Researcher: The target is a chemotaxis phosphatase CheX-like domain-containing protein from unclassified Desulfobacteraceae.

Target sequence: MNDQVKKILSDVAVKTLEDLAFIFSFPEEEGDDIPVDSSVAVSVSFSGPFSGTLVIRISNQVLPELTANMLGVEEEETTIDQKNDALKETINVICGNLLPAIAGKEALFNINTPCIISDGESEIEEDGAKTDYVARLSIDDDQCDLFLFIDGKIPSSITQEVREND

Starting nanobody, numbered sequentially along the chain: QVQLQESGGGLVQAGGSLRLSCAASGSISNIRFMGWYRQAPGKQRELLASISPYGVTEYADSVKDRFTISRDNAKNTVYLQINSLKPEDTAVYYCNSESGLFMLNAEDYWGQGTQVTVSS

The predicted pose of the binder on its target:
């Protein structure tokens, strides 16, 4: 069950980068964290049948390509605001596809506005807020990481028929 | 690209059971919803059951007490257990793979179908 969530997170993220920006990525089991000073991170929180936070951290070497491809412009033309907005849109699409893949099409979630993580510290260094699932994506010599934090547990009974009322 | 092949249909007496299988060629990525539909002669194709990548199931009201969908991602296979069959369950049963993706390219795939015939 836990391994399946990581696989879903990885596959949604790979598909999202490919479809939004023609960026081809490959999941890796291990890897070093992207240095905070050479990357950008965005978080989005959600609530529903389960609640949590999704974080995307992307290398500064990849973010201009992501942004340029999403906007149809050259990488050298991208501004910091455009890069931030592109990453926010990317995590929104990932989150919007991740949650139904876990909880089913009829599950209702409230997904809050994504926020740039602007401090110099990695959120994954918090011992009391350990990441529940990590997807590390290799993009040539660079990296994009997804971190999923679940409040409590994903209900093991999401698949029970007694809870389906249609 | 995903190609789907159903099996397990046939002739069965009312009250009987069958287990339908849907084998997928190629990788079923962990983002695809799998489903079972049926179509009786002269009727529109109707959704019977669906299962999310994580395993969350949904059923049409007409079958939810008698049918059970499951998936085995390691075998790229989806199953439909159909119990307490009635003559009105006679139809061609189709497996479907859909991405159900929000704002991404979504491709739907269908099998060729397997006939289920329930005699009284």
């Amino acid at each position: 069950m836990n391994d399946q969530v990581k696989k879903i997170l990885s596959d949604v993220a790979v598909k999202t980068l490919e479809d939004l920006a023609f960026i081809f990525s490959f999941p890796e089991e291990e890897g070093d964290d992207i240095p905070v000073d050479s990357s950008v991170a965005v978080s989005v929180s959600f609530s529903g049948p389960f609640s949590g936070t999704l974080v995307i951290r992307i290398s500064n070497q990849v973010l201009p390509e992501l942004t340029a491809n999403m906007l149809g412009v050259e990488e050298e033309e991208t501004t910091i605001d455009q890069k931030n907005d592109a990453l926010k849109e990317t995590i929104n699409v990932i989150c919007g596809n991740l949650l139904p893949a876990i909880a089913g099409k009829e599950a209702l979630f409230n997904i809050n506005t994504p926020c740039i993580i602007s401090d110099g510290e990695s959120e994954i260094e918090e011992d009391g807020a350990k990441t529940d699932y990590v997807a590390r994506l290799s993009i040539d010599d660079d990296q994009c990481d997804l971190f999923l934090f679940i409040d409590g547990k994903i209900p093991s009974s999401i698949t029970q028929e007694v809870r389906e009322n249609d | 690209q995903v190609q789907l092949q159903e099996s397990g249909g046939g002739l069965v007496q009312a009250g009987g059971s069958l287990r339908l299988s849907c084998a997928a060629s190629g990788s079923i990525s962990n983002i695809r919803f799998m489903g079972w539909y049926r179509q009786a002669p002269g009727k529109q194709r109707e959704l019977l059951a669906s299962i999310s990548p994580y395993g969350v199931t949904e059923y049409a009201d007409s079958v939810k007490d008698r049918f059970t969908i499951s998936r085995d991602n390691a075998k790229n296979t989806v199953y439909l257990q159909i119990n307490s069959l009635k003559p009105e369950d006679t139809a061609v049963y189709y497996c479907n793979s859909e991405s159900g993706l929000f704002m991404l390219n979504a491709e739907d795939y269908w099998g060729q179908g397997t006939q289920v015939t329930v005699s009284s």

Modeller: All structures and effects on binding here are computed rather than measured.

Researcher: What happens with Y54D and L104A in the first round?

Modeller: Predicted affinity decreases sharply. The binder's Tyr54, in CDR2, lies against the target's Gln4, Val5, Ile8, Ile102 and Ile154, and its Leu104, in CDR3, against Lys15, Thr16, Asp19, Leu20 and Val93. The variant has no reliable placement. Burying a charge or shrinking the leucine could each be responsible.

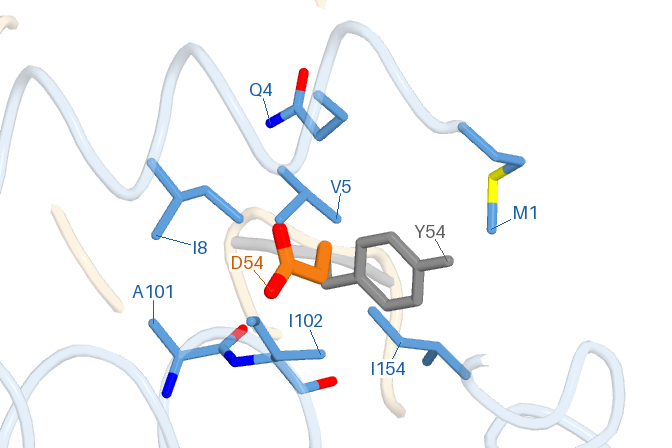
Y54D laid onto the parent's pose near target Gln4, Ile8 and Ile102, with the old side chain gray, the new one orange and target residues blue. The close-ups each come from a single predicted structure, whose polar contacts are dashed; the text goes by what most predictions agree on, which may be fewer bonds.

Researcher: How about F102Q with L104F, both in CDR3?

Modeller: The pair is expected to hurt badly. The binder's Phe102 hydrogen-bonds through its backbone to the target's Asn97, but the variant finds no dependable pose. Glutamine keeps that backbone, so the lost ring or the extra bulk at 104 seems a likelier cause.

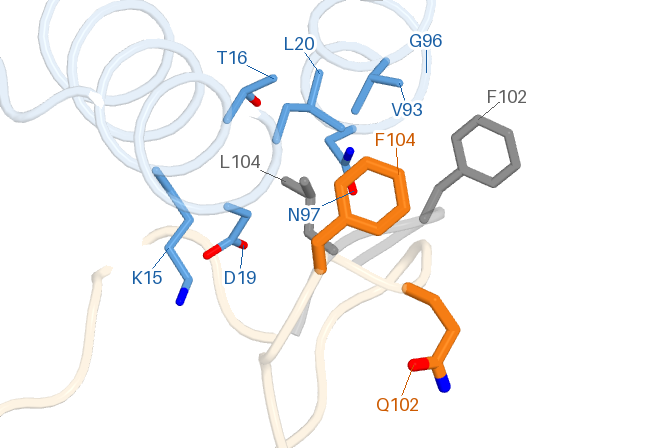
F102Q and L104F with target Lys15, Asp19, Leu20, Val93 and Asn97.

Researcher: And L101F together with F102N?

Modeller: Predicted affinity decreases steeply, and the complex becomes uncertain. The binder's Leu101, also in CDR3, rests on the target's Lys15 and Asn97. A rigid ring may fit poorly there, though the loss of the neighbouring aromatic could equally explain it.

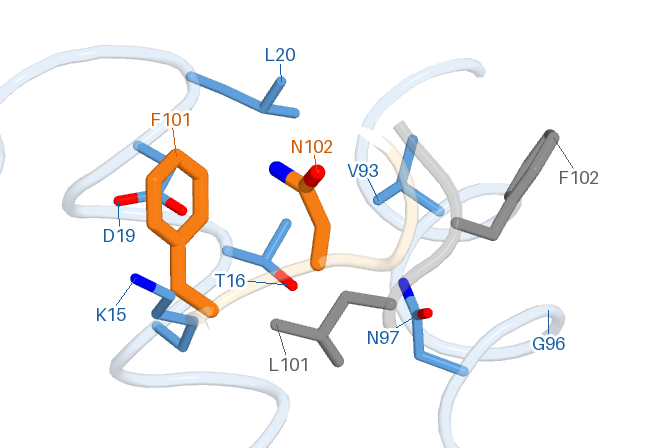
L101F and F102N laid onto the parent's pose near target Lys15, Val93 and Asn97.

Researcher: What if L101F is paired with Y54F?

Modeller: That is expected to hurt greatly, leaving no trustworthy pose. The binder's Tyr54 hydrogen-bonds to the target's Ala101 backbone to backbone, which phenylalanine could also do. L101F is shared with the previous round, making it a suspect, but the missing hydroxyl may matter too.

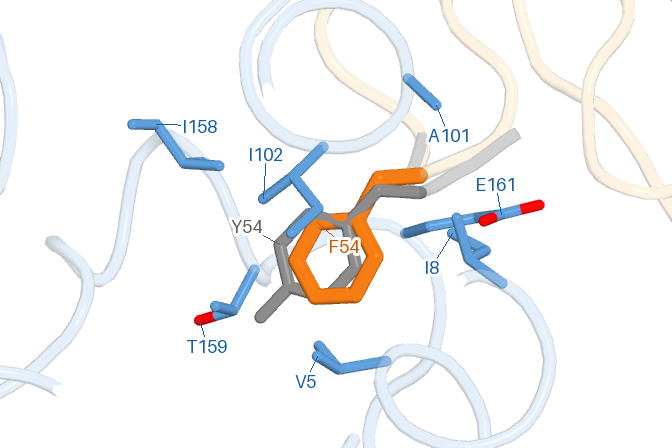
Y54F with target Val5, Ile8, Ala101 and Ile102.

Researcher: What does F33E do alone?

Modeller: It brings a large decrease in predicted affinity. The binder's Phe33, in CDR1, covers the target's Pro100, Ala101 and Lys105, while the glutamate variant cannot be placed reliably. Despite the nearby lysine, this patch seems to prefer a broad nonpolar face to a negative charge.

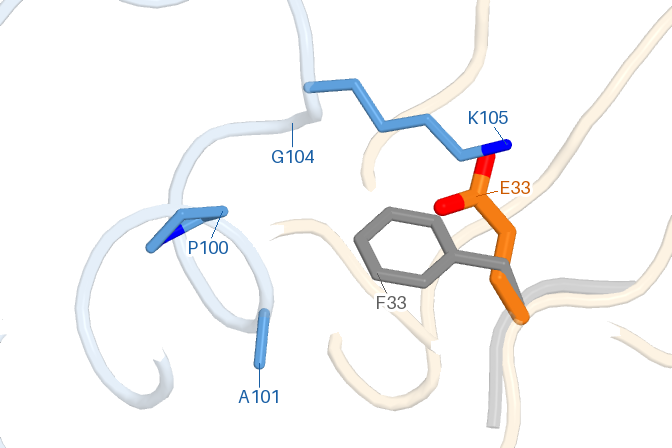
F33E laid onto the parent's pose near target Pro100, Ala101 and Lys105.

Researcher: Back in CDR3, what about F102T and M103F?

Modeller: Together they are expected to hurt severely. The binder's Met103 leans on the target's Val93, next to the backbone bond from binder Phe102 to target Asn97. No convincing pose remains. Threonine removes a ring and phenylalanine replaces a flexible chain, and either might disturb the loop.

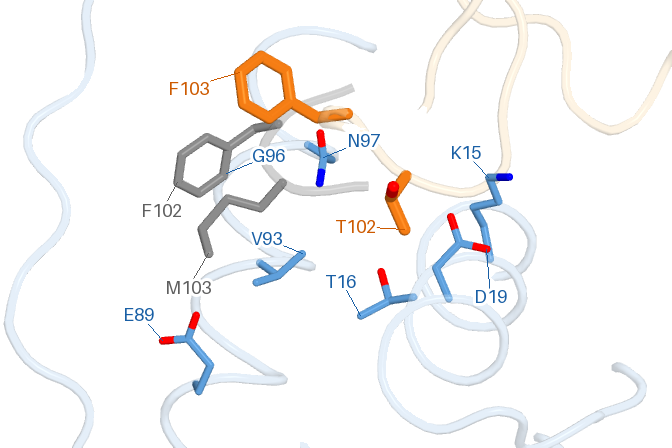
F102T and M103F laid onto the parent's pose near target Glu89, Val93 and Asn97.

Researcher: How does Y54K fare?

Modeller: Predicted affinity decreases markedly, and the binding mode is unresolved. This isolates binder position 54. Lysine probably cannot replace the ring against the target's Val5, Ile8, Ile102 and Ile154, and burying its charge there would be costly.

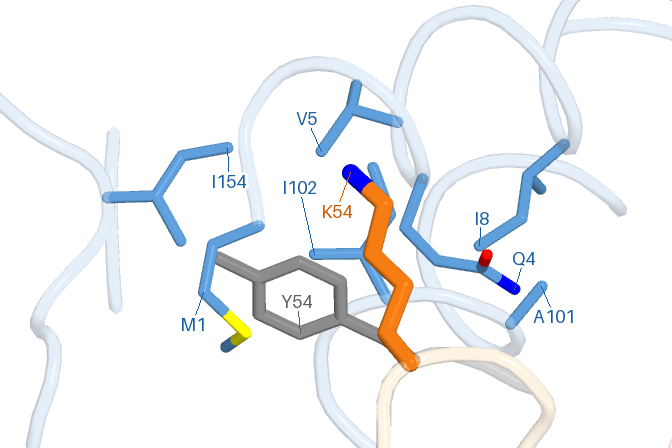
Y54K laid onto the parent's pose near target Val5, Ile8, Ile102 and Ile154.

Researcher: What about G100H in CDR3?

Modeller: It is expected to hurt a great deal. The binder's Gly100 only grazes the target's Asn97, so lost contact hardly explains why the variant has no credible pose. The loop may need glycine's backbone freedom, or lack room for a side chain.

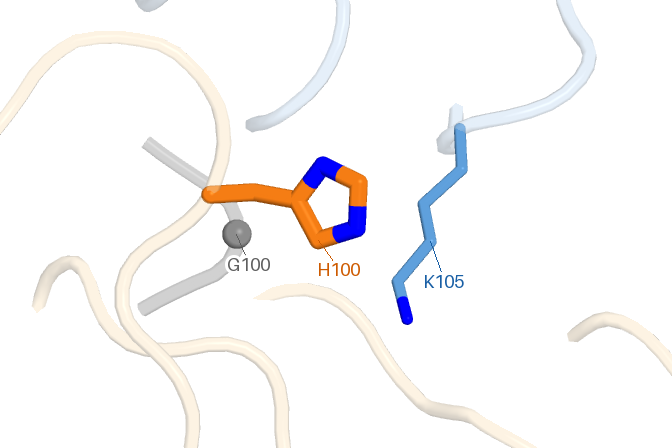
G100H with target Lys105.

Researcher: And Y54M with L104V?

Modeller: A large decrease in predicted affinity follows, with no settled pose. Both new side chains are nonpolar, so that property alone appears insufficient. Methionine lacks the flat ring that meets the target's Ile8, and valine may fall short of its Leu20 and Val93. The effects cannot be separated.

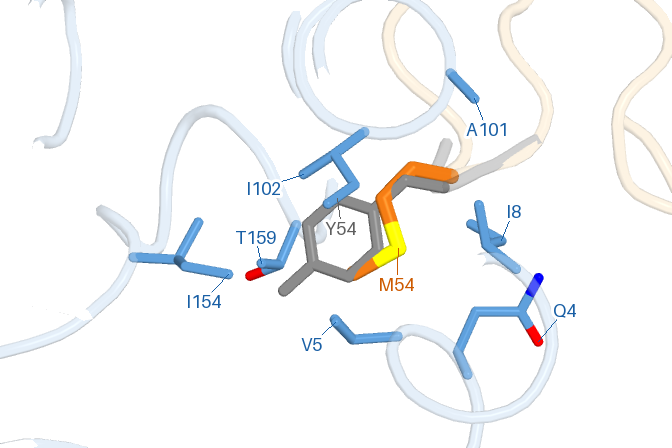
Y54M with target Gln4, Val5, Ile8 and Ile102.

Researcher: What comes of P53I and V56I, both in CDR2?

Modeller: Predicted affinity increases, and this variant becomes the parent sequence. The binder's Pro53 had a backbone hydrogen bond to the target's Gln4 and touched Ile8 and Ala101, whereas Ile53 makes no lasting contact. Binder Val56 sat against the target's Ala103, Gly104 and Ile158, while Ile56 only brushes that region.

The pose shifts, however. The binder's Asn30 trades a hydrogen bond to target Asp11 for one to Lys15, and binder Ile31 also leaves Asp11. In the framework, Tyr37 gains a hydrogen bond to the target's Lys105, and Leu47 settles against that lysine. The benefit probably comes from this repositioning, though neither substitution can be credited alone.

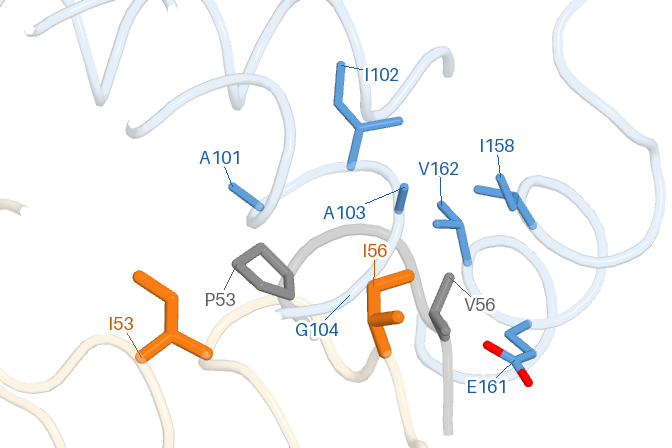
P53I and V56I with target Ala101, Ile102, Gly104 and Ile158.

Researcher: On that parent sequence, what does F102Y do?

Modeller: It is expected to help, and it is carried forward. In the shifted pose, the binder's Phe102 lies against the target's Asn97 and Pro100 and keeps its backbone bond to Asn97. Tyrosine preserves all of this. The contacts do not explain the gain, although a hydroxyl might suit a partly exposed ring.

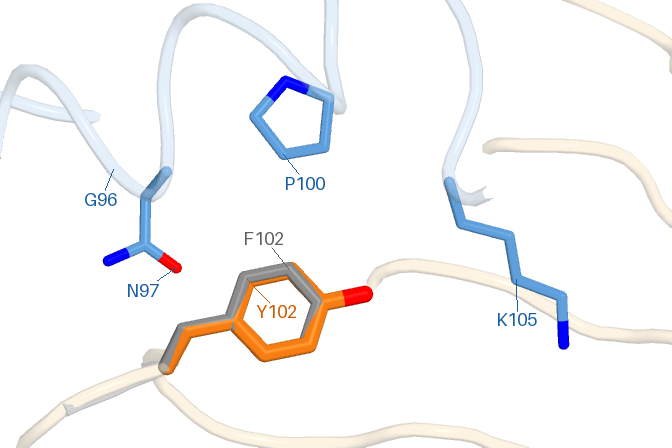
F102Y with target Gly96, Asn97, Pro100 and Lys105.

Researcher: What about G55D with G100F?

Modeller: Predicted affinity decreases heavily from the new parent sequence, and the placement becomes unreliable. The binder's Gly55, in CDR2, just skims the target's Val162, as Gly100 does Asn97. Either glycine may support loop shape, but only position 100 has also been changed alone.

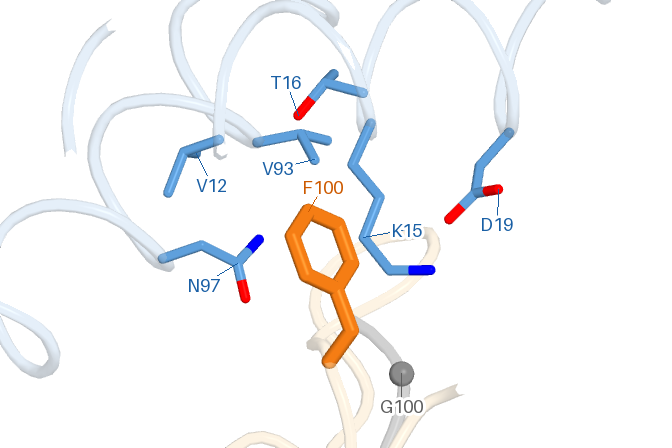
G100F with target Lys15, Thr16, Asp19 and Asn97.

Researcher: And R32L in CDR1?

Modeller: That substitution is expected to hurt substantially. The binder's Arg32 has only a glancing contact with the target's Lys15, yet the leucine variant has no well-defined pose. The contacts leave this unexplained, though arginine might support the binder's own loops.

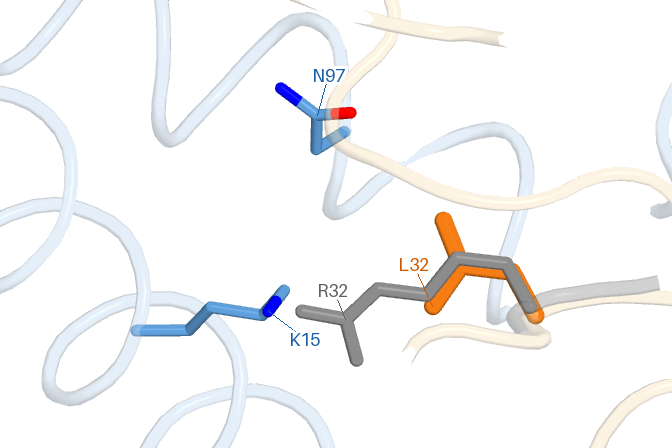
R32L with target Lys15 and Asn97.

Researcher: What is the effect of E58I in CDR2?

Modeller: Predicted affinity decreases by a wide margin. The binder's Glu58 touches the target's Gly104 and Glu106 and hydrogen-bonds to the backbone of Lys105 and Glu106. Isoleucine keeps the packing but cannot form those bonds, which likely explains the loss. Across the interface, binder Asn105 also loses its hydrogen bond to target Asp19.

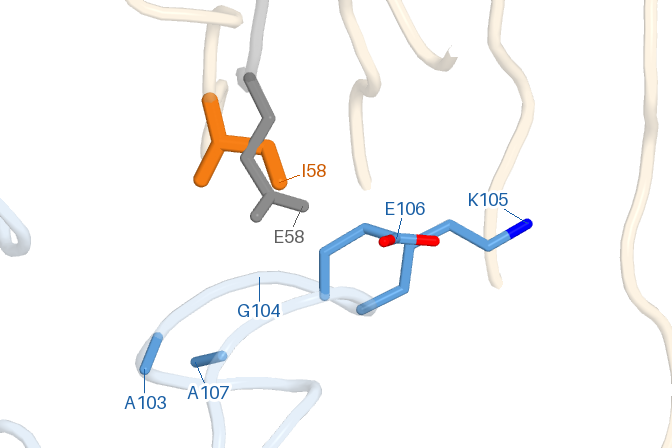
E58I with target Gly104, Lys105 and Glu106.

Researcher: How do Y54N and L101I do together?

Modeller: They are expected to hurt considerably, with no dependable pose. The binder's Tyr54 now lies along the target's Gln4, Lys7, Ile8 and Asp11, hydrogen-bonding to Asp11 and, through its backbone, to Gln4. Binder Leu101 meets the target's Lys15, Thr16, Asp19 and Asn97. Asparagine's short reach or isoleucine's different branching could be at fault.

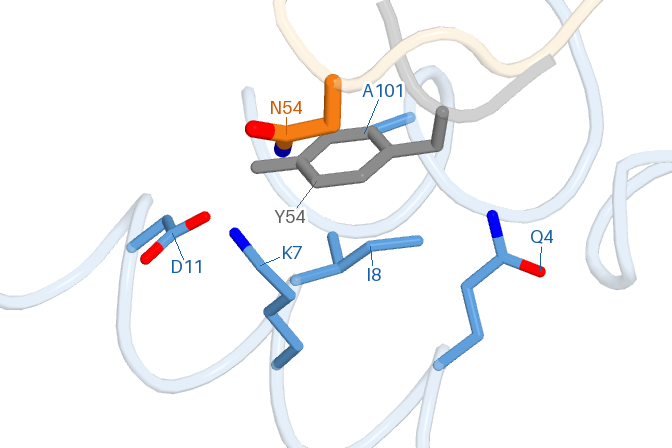
Y54N with target Gln4, Lys7, Ile8 and Asp11.

Researcher: What about E98L and M103L in CDR3?

Modeller: The decrease in predicted affinity is large. The binder's Glu98 forms a salt bridge with the target's Lys105, and its Met103 rests on Asn92 and Val93. The variant cannot be positioned with confidence. Losing the charge pair is a plausible cause, but the methionine replacement may contribute.

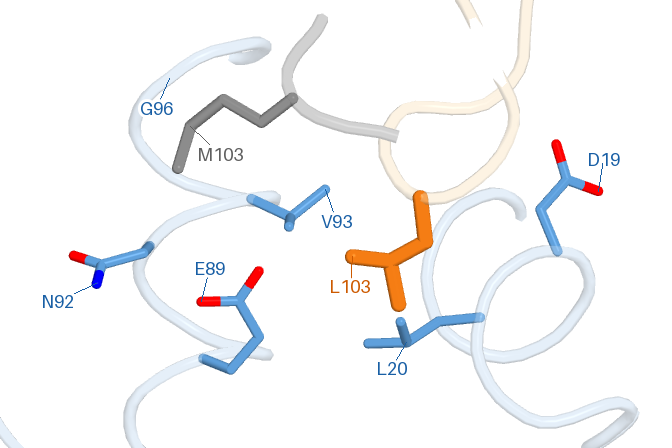
M103L laid onto the parent's pose near target Glu89, Asn92 and Val93.

Researcher: And E58K?

Modeller: It is expected to hurt strongly. The binder's Lys58 touches the target's Ala103, Gly104 and Glu161 and forms a salt bridge with Glu161, but the hydrogen bonds to the backbone of Lys105 and Glu106 disappear. Isoleucine loses them too, suggesting that this position needs an acceptor and that a new charge pair does not compensate.

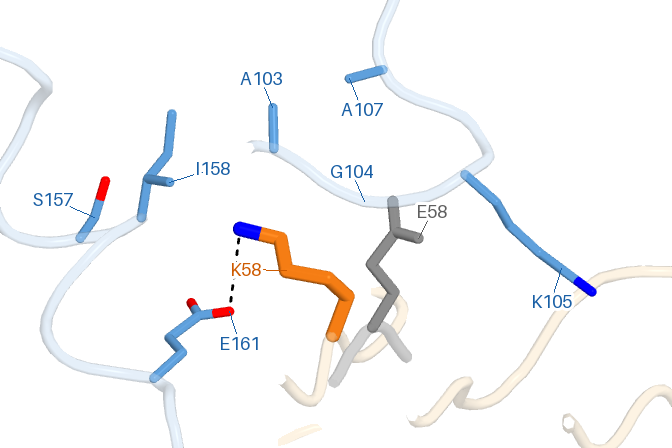
E58K with target Ala103, Gly104, Lys105 and Glu161.

Researcher: Which design comes out best, and what does this target want from a binder?

Modeller: The best carries P53I, V56I and F102Y, with a confidently modelled interface and higher predicted affinity than the start.

Final sequence: QVQLQESGGGLVQAGGSLRLSCAASGSISNIRFMGWYRQAPGKQRELLASISIYGITEYADSVKDRFTISRDNAKNTVYLQINSLKPEDTAVYYCNSESGLYMLNAEDYWGQGTQVTVSS

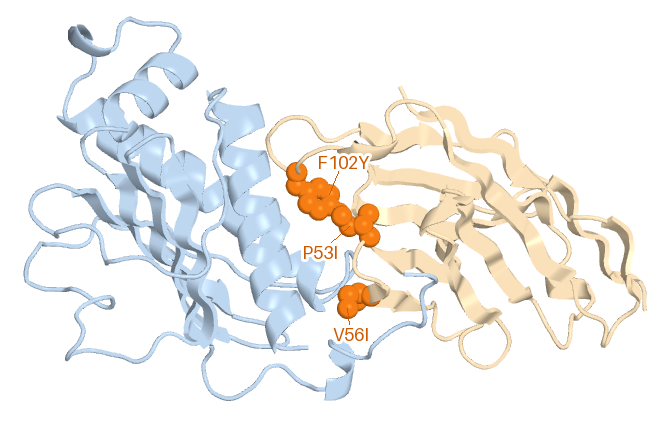
The whole final complex, with the target pale blue, the binder pale orange and the side chains that differ from the start as orange spheres.

Modeller: The predictions favor aromatic rings at binder positions 33, 54 and 102: phenylalanine over the target's Pro100 and Lys105, tyrosine along Gln4 to Asp11, and tyrosine against Asn97 and Pro100. They favor Glu58 as an acceptor for the target's loop backbone, and the isoleucine pair at 53 and 56, whose pose brings the binder's Tyr37 and Leu47 to target Lys105, alongside Glu98.

In CDR3, the binder's Leu101, Met103 and Leu104 cover the target's helical surface around Lys15, Asp19, Leu20 and Val93, while binder Asn105 hydrogen-bonds to Asp19. Keeping those nonpolar side chains, Glu98 and Gly55 looks prudent, although they were only changed in pairs. The predictions disfavor glutamate at 33, lysine at 54, bulk at 100, leucine at 32 and loss of the acceptor at 58.